Client: My starting design is a nanobody against the LytR/CpsA/Psr regulator C-terminal domain-containing protein from Candidatus Magasanikbacteria. How does it sit?

Target: MRQIVSVLFALALWDVSGCTHATGNVEQYAIVVDYSQSLSQMIDRSNCIVPWHRVTEQNFPLKGMKTREAAVVLFKVNEQASATELVEYLERHGLRPAKIEELLAVAENHPNVIEGAVTVSLGSVVQDGQNQASYPSLEWRGGSCILVIRPDKDWDAKSQFLAVVR

Nanobody: QVQLQESGGGLVQPGGSLRLSCAASGSISSLDFMGWYRQAPGKQREQVATIFIIGIINYADSVKGRFTISRDNAKNTVYLQMNSLKPEDTAVYYCNAFRYTEPGRPLDSWGQGTQVTVSS

In silico complex, binder last:
């Protein structure tokens, strides 16, 4: 049992990686996050449109108290990787998945890095209307940033994942 | 399901004008976004002009100042007024519309396209 899990873990994280992930000299982006803001204020500052009614403080409770600087990285993975596999990979490399706060701060501070991509934050989760775990994501549609949710494994060639450097 | 019908395409001389219309019909209660895209032979489809129900409008740089998008929300119809047309504007123009469903996923609809030809 344990040896089988260890082999699958290594294969799942490394040998199936057709992933393009950054190791070593990854470009980092500095963001400023005011964790005392409401979700509505963060959305306004991001200039992203929110068409879906479930992006609410009830579904994404924010509990921060102050402004912090953070460093974030963006990486791409194999479209078949699960959210669990991605989170485990990030944690092994000293990263955590970004939450909705950091996602919105990237849109505010570095809008050019989200253009043409689907940027996913695996650190915040909500159940969609079909009770599937889903993750806040920014997509560039119609010339504007749109905040949506995406269920696990709903990734495509434009998907990239936002992580915070610990 | 949403059906989109474009109209207003045609042949026009450089410097001329055309007005495109796109009417949405079917199971529509509201659409979050409508817009115009175009595809010239041998090129990728590109955004031309988009309008969100909340009033945000975006134009491609190549058409800014010459094209104007407008929307009649009651009719779920979008218009594209194209002025000062250039041969480079020759393309098939497609209407696109979408809304987000309850699971939070987009539901996109595309028209069949209308040809705009600007011949010198």
């Amino acid at each position: 049992m344990r040896q089988i899990v260890s082999v699958l873990f290594a294969l799942a994280l490394w040998d199936v990686s057709g992933c393009t992930h950054a190791t070593g000299n990854v470009e980092q982006y500095a963001i400023v996050v005011d964790y005392s803001q409401s979700l509505s204020q963060m959305i306004d500052r991001s200039n992203c449109i929110v068409p879906w009614h479930r992006v609410t403080e009830q579904n994404f409770p924010l509990k921060g108290m102050k402004t912090r600087e953070a460093a974030v990285v963006l990486f791409k993975v194999n479209e078949q990787a699960s959210a669990t596999e991605l989170v485990e990979y990030l944690e092994r490399h000293g990263l955590r998945p970004a939450k909705i706060e950091e996602l919105l701060a990237v849109a505010e501070n570095h809008p050019n890095v989200i253009e043409g991509a689907v940027t996913v934050s695996l650190g915040s989760v909500v159940q969609d209307g079909q009770n599937q775990a889903s993750y806040p994501s920014l997509e560039w549609r119609g010339g504007s940033c749109i905040l949506v949710i995406r269920p696990d494994k709903d990734w495509d060639a434009k998907s990239q994942f936002l992580a915070v450097v610990r | 399901q949403v059906q989109l019908q474009e109209s207003g395409g045609g042949l026009v001389q450089p410097g001329g004008s055309l007005r495109l219309s796109c009417a949405a019909s079917g199971s529509i209660s509201s659409l979050d976004f409508m817009g115009w895209y175009r595809q010239a032979p041998g090129k990728q489809r590109e955004q031309v002009a988009t309008i969100f129900i909340i009033g945000i409008i975006n134009y491609a740089d190549s058409v800014k100042g010459r094209f104007t998008i407008s929307r009649d929300n009651a009719k779920n119809t979008v218009y594209l007024q194209m002025n000062s047309l250039k041969p480079e504007d020759t393309a098939v123009y497609y209407c696109n519309a979408f809304r987000y469903t309850e699971p939070g996923r987009p539901l996109d609809s595309w028209g069949q396209g209308t040809q705009v030809t600007v011949s010198s």

Consultant: Numbering each chain sequentially, the nanobody's CDR2 lies against target I49 and the G142–G143 turn, while CDR3 reaches from target R141 across I146 and P51. All structures and outcomes here are computed, with no experimental confirmation.

Client: The first step is I54F/E102Y/R105F. Binder I54 touches target I49; E102 and R105 form salt bridges with target R54 and D154. Does predicted binding go down?

Consultant: Yes, sharply, and no reliable pose emerges. Removing both salt bridges may contribute.

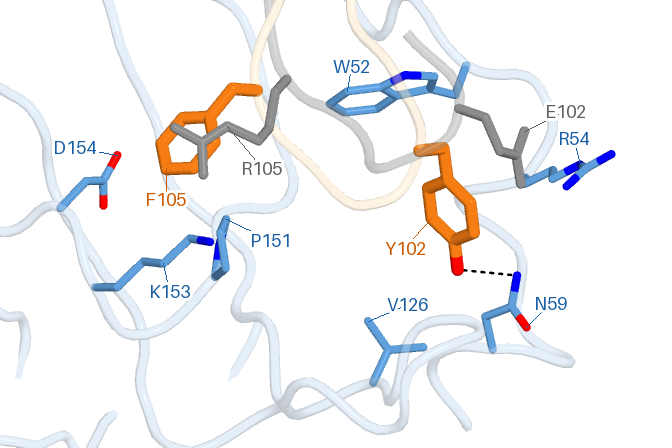
E102Y and R105F near target R54 and D154, with old side chains gray, new ones orange and target residues blue. Here and below, any dashes link polar atoms that lie close in one sampled model; some don't hold up in repeat predictions, and the text doesn't count them.

Client: I only have budget for improvements. Does N58Q/Y100T/D108R qualify? N58 hydrogen-bonds to target G142 and S144, Y100 rests on target P51, I146 and V148, and D108 pairs with target R141.

Consultant: It doesn't; predicted binding plunges, leaving the pose uncertain. Threonine covers less surface than tyrosine, and arginine could repel target R141.

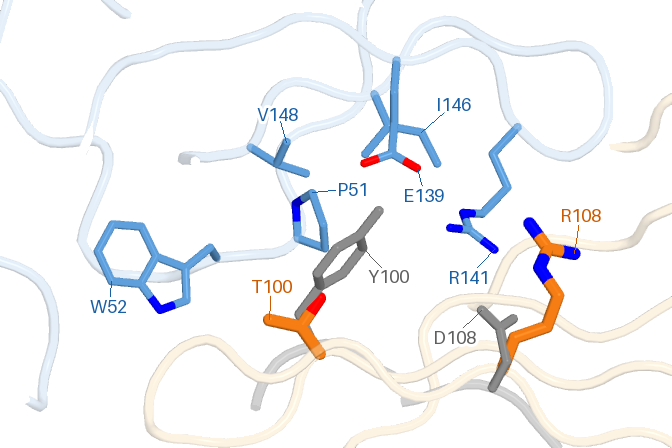
Y100T and D108R, overlaid on the parent pose, near target P51, R141 and V148.

Client: Is T50R/F98Q/P103A predicted to bind more tightly than the parent sequence? T50 hydrogen-bonds to the target's G142 backbone, F98 contacts target R141 and I146, and P103 meets target D128.

Consultant: No, it is predicted far weaker, without a dependable pose. Arginine may be too large beside the turn.

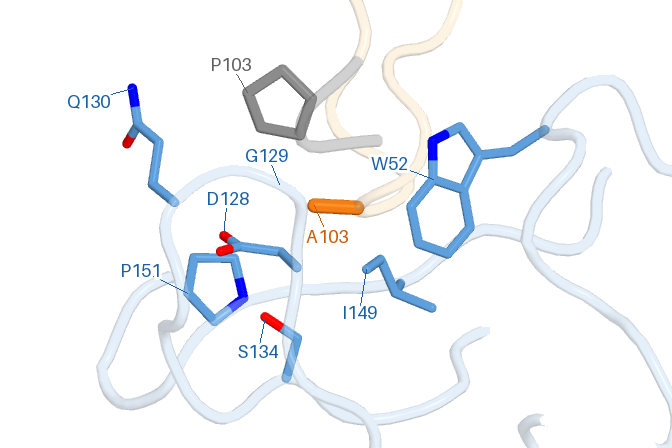
P103A, overlaid on the parent pose, near target D128 and P151.

Client: F52 lies against target I49, S144 and I146. Does F52P/F98Y, which also changes the ring beside target R141, lower modelled binding?

Consultant: Yes, steeply in the prediction, with no settled pose. Proline sacrifices aromatic packing and might distort CDR2, though F98Y could contribute.

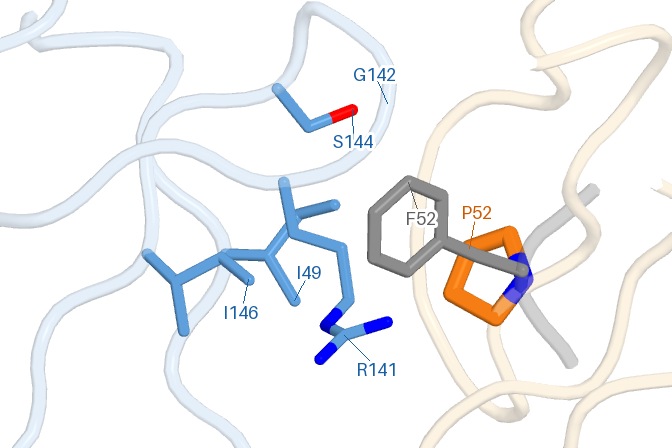
F52P near target I49, S144 and I146.

Client: Is F33Q/T101K worth funding? F33 in CDR1 touches target G142; T101 has no steady partner.

Consultant: No, expected binding falls greatly and placement is uncertain. Glutamine may cover the turn less well than a flat ring.

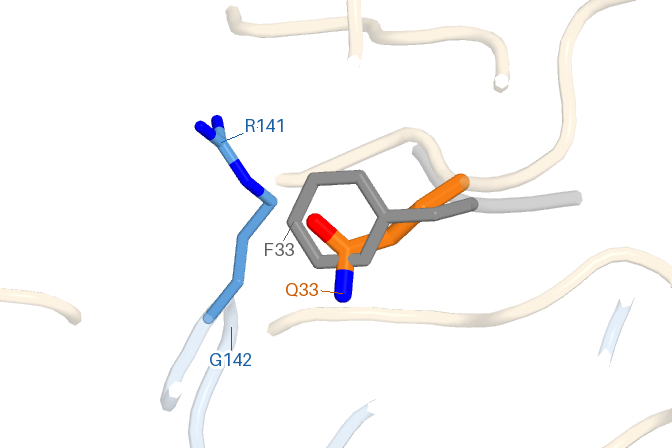
F33Q near target R141 and G142.

Client: Is T50Y/I54F/G104L expected to bind more tightly? T50 and I54 contact target G142 and I49; G104 grazes target V148 and I149.

Consultant: No, it is predicted much weaker, with no trustworthy pose. All three add bulk, so crowding is plausible. The starting design remains the parent sequence.

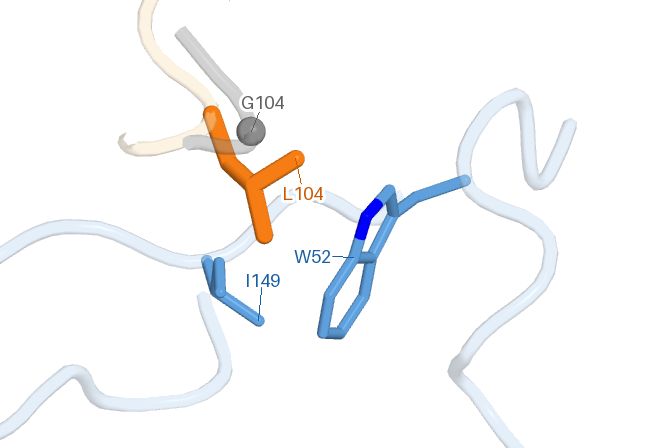
G104L near target W52 and I149.

Client: Does I56R/F98L/E102Y reduce computed binding? I56 rests on target I49, F98 on target R141 and I146, and E102 pairs with target R54.

Consultant: No, predicted binding rises, and this becomes the parent sequence. R56 keeps target I49 and adds hydrogen bonds to target N47, L98 retains target R141, and Y102 packs against target W52, R54 and I149. Long or broad side chains probably engage more surface here. E102Y also appears in the first step, so its companions matter.

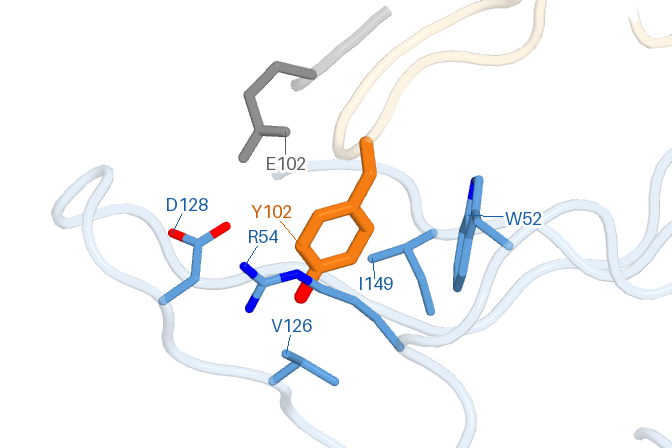
E102Y near target W52, R54 and I149, with the earlier binder overlaid on the variant's pose.

Client: Does I54N/R105E earn a place in my budget? I54 touches target I49; R105 bridges to target D154 and D156 but sits near positive target R150.

Consultant: It doesn't; predicted binding is flat, so the parent sequence stays. N54 only brushes target I49, and E105 lies near negative target D154. The reversal may trade one repulsion for another.

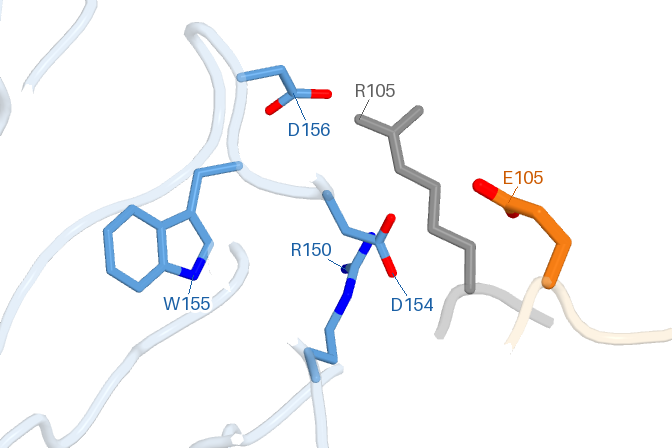
R105E near target R150, D154 and D156.

Client: Is R56W/P103K predicted to bind more tightly? R56 holds target N47 and I49, and P103 now rests on target P151.

Consultant: No, computed binding is far weaker and the pose unresolved. Tryptophan may not reproduce arginine's hydrogen bonds, and losing proline could loosen CDR3.

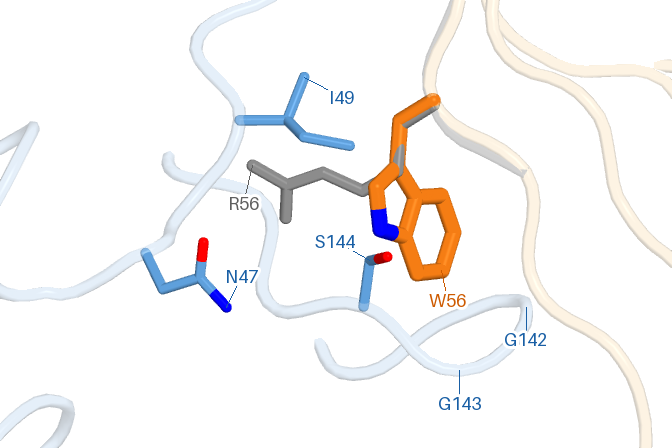
R56W, overlaid on the parent pose, near target N47 and I49.

Client: Does G104D/R105E lower expected binding? G104 makes a backbone hydrogen bond with target I149, and R105 pairs with target D154 and D156.

Consultant: No, predicted binding improves, and both substitutions carry forward. D104's backbone hydrogen-bonds to target R150, which E105 just grazes. An acidic loop may suit that arginine, although R105E brings no gain alongside I54N.

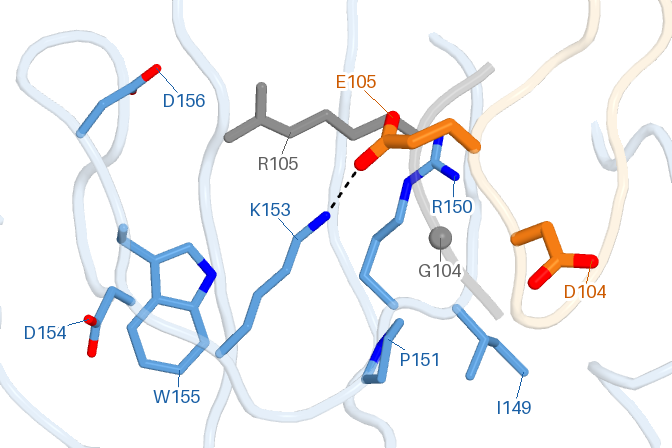
G104D and R105E near target I149, R150 and D154.

Client: Does D32L/D104E qualify for funding? D32 hardly reaches target P51; D104 has that backbone bond to target R150.

Consultant: It does; predicted binding rises greatly, giving a new parent sequence. L32 packs against target P51 and I146, while E104 has no steady contact. Replacing a charge with leucine beside a hydrophobic patch is the likely benefit, though untested alone. R56 also gains a hydrogen bond to target S144.

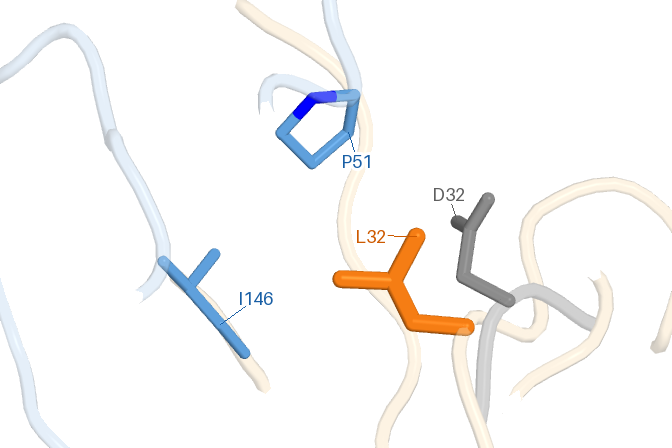
D32L near target P51 and I146.

Client: Is R56Y/Y102R expected to bind more tightly? R56 hydrogen-bonds to target N47 and S144; Y102 lies against target W52 and I149.

Consultant: No, it is predicted far weaker. Y56 keeps only target I49, and R102 scarcely reaches target W52. Lost hydrogen bonds and ring packing probably both count.

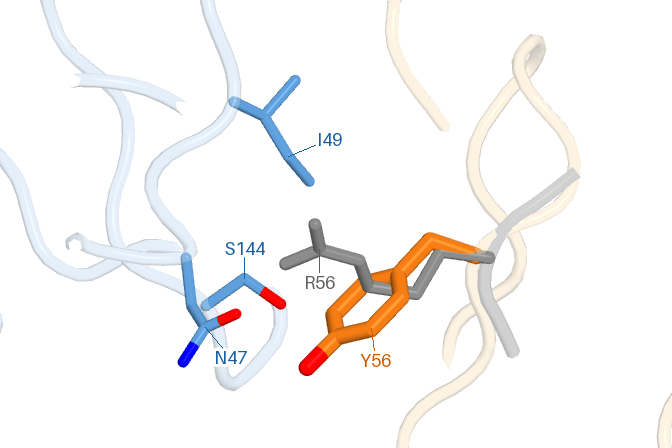
R56Y near target N47, I49 and S144.

Client: Does F33S/L98M/Y102N weaken modelled binding? F33 covers target R141 and G142, L98 touches target R141, and Y102 meets target W52 and I149.

Consultant: Yes, greatly in the prediction. M98 keeps its contact, but S33 has no steady partner and N102 only skims target W52. Small polar groups apparently cannot replace these rings.

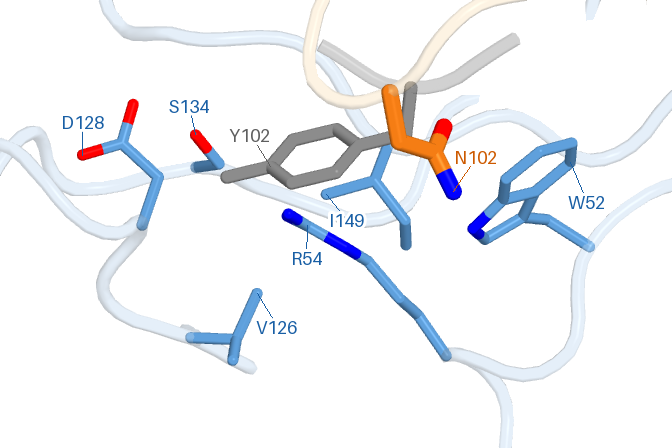
Y102N near target W52 and I149.

Client: Should I fund T50S/N58L/Y100L? T50 touches target G142, and N58 hydrogen-bonds to target G142, G143 and S144. Y100 contacts target P51 and V148 and bonds to the target's I149 backbone.

Consultant: No, expected binding drops steeply, with no credible pose. Leucine side chains cannot hydrogen-bond, which may matter at both sites.

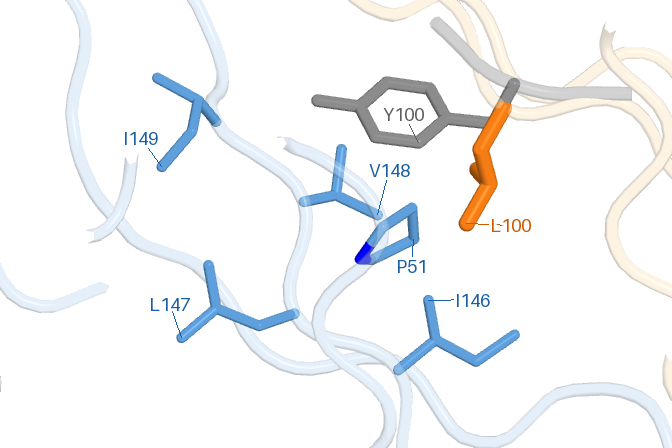
Y100L, overlaid on the parent pose, near target P51, V148 and I149.

Client: Is F33L/Y102E/E104G predicted to bind more tightly? F33 covers target R141 and G142, Y102 meets target W52 and I149, and E104 has no steady partner.

Consultant: No, predicted binding is weaker. L33 and G104 make only glancing contact. E102 packs against and hydrogen-bonds to target W52 but loses target I149. Reduced aromatic packing is again a plausible cause.

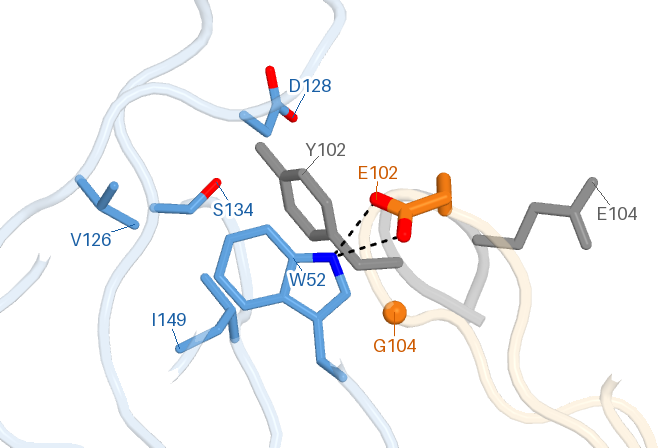
Y102E and E104G near target W52 and I149.

Client: Which design is best overall?

Consultant: The one carrying D32L/I56R/F98L/E102Y/G104E/R105E. It has a confidently modelled interface and far better predicted binding than the start.

Its sequence: QVQLQESGGGLVQPGGSLRLSCAASGSISSLLFMGWYRQAPGKQREQVATIFIIGRINYADSVKGRFTISRDNAKNTVYLQMNSLKPEDTAVYYCNALRYTYPEEPLDSWGQGTQVTVSS

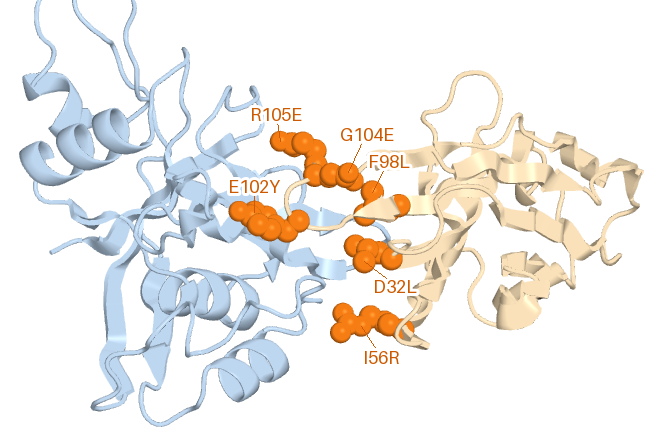
The final complex, with the target pale blue, the binder pale orange and changed side chains as orange spheres.

Client: What does this target want from a binder?

Consultant: The predictions favor hydrophobic cover: binder L32 on target P51 and I146, F33 and L98 on target R141, F52 on target I49 and I146, Y100 on target P51 and V148, and Y102 on target W52 and I149. They favor hydrogen bonding from binder R56 to target N47 and S144, and from N58 to the target's glycine turn. Acidic side chains complete the interface, with binder E105 pairing with target R150 and K153, and D108 with target R141.

Since the substitutions come in groups, individual lessons are inferences. The predictions argue against bulk at binder position 50, aromatics at 54 or 56, and giving up the rings at 33, 52, 100 and 102.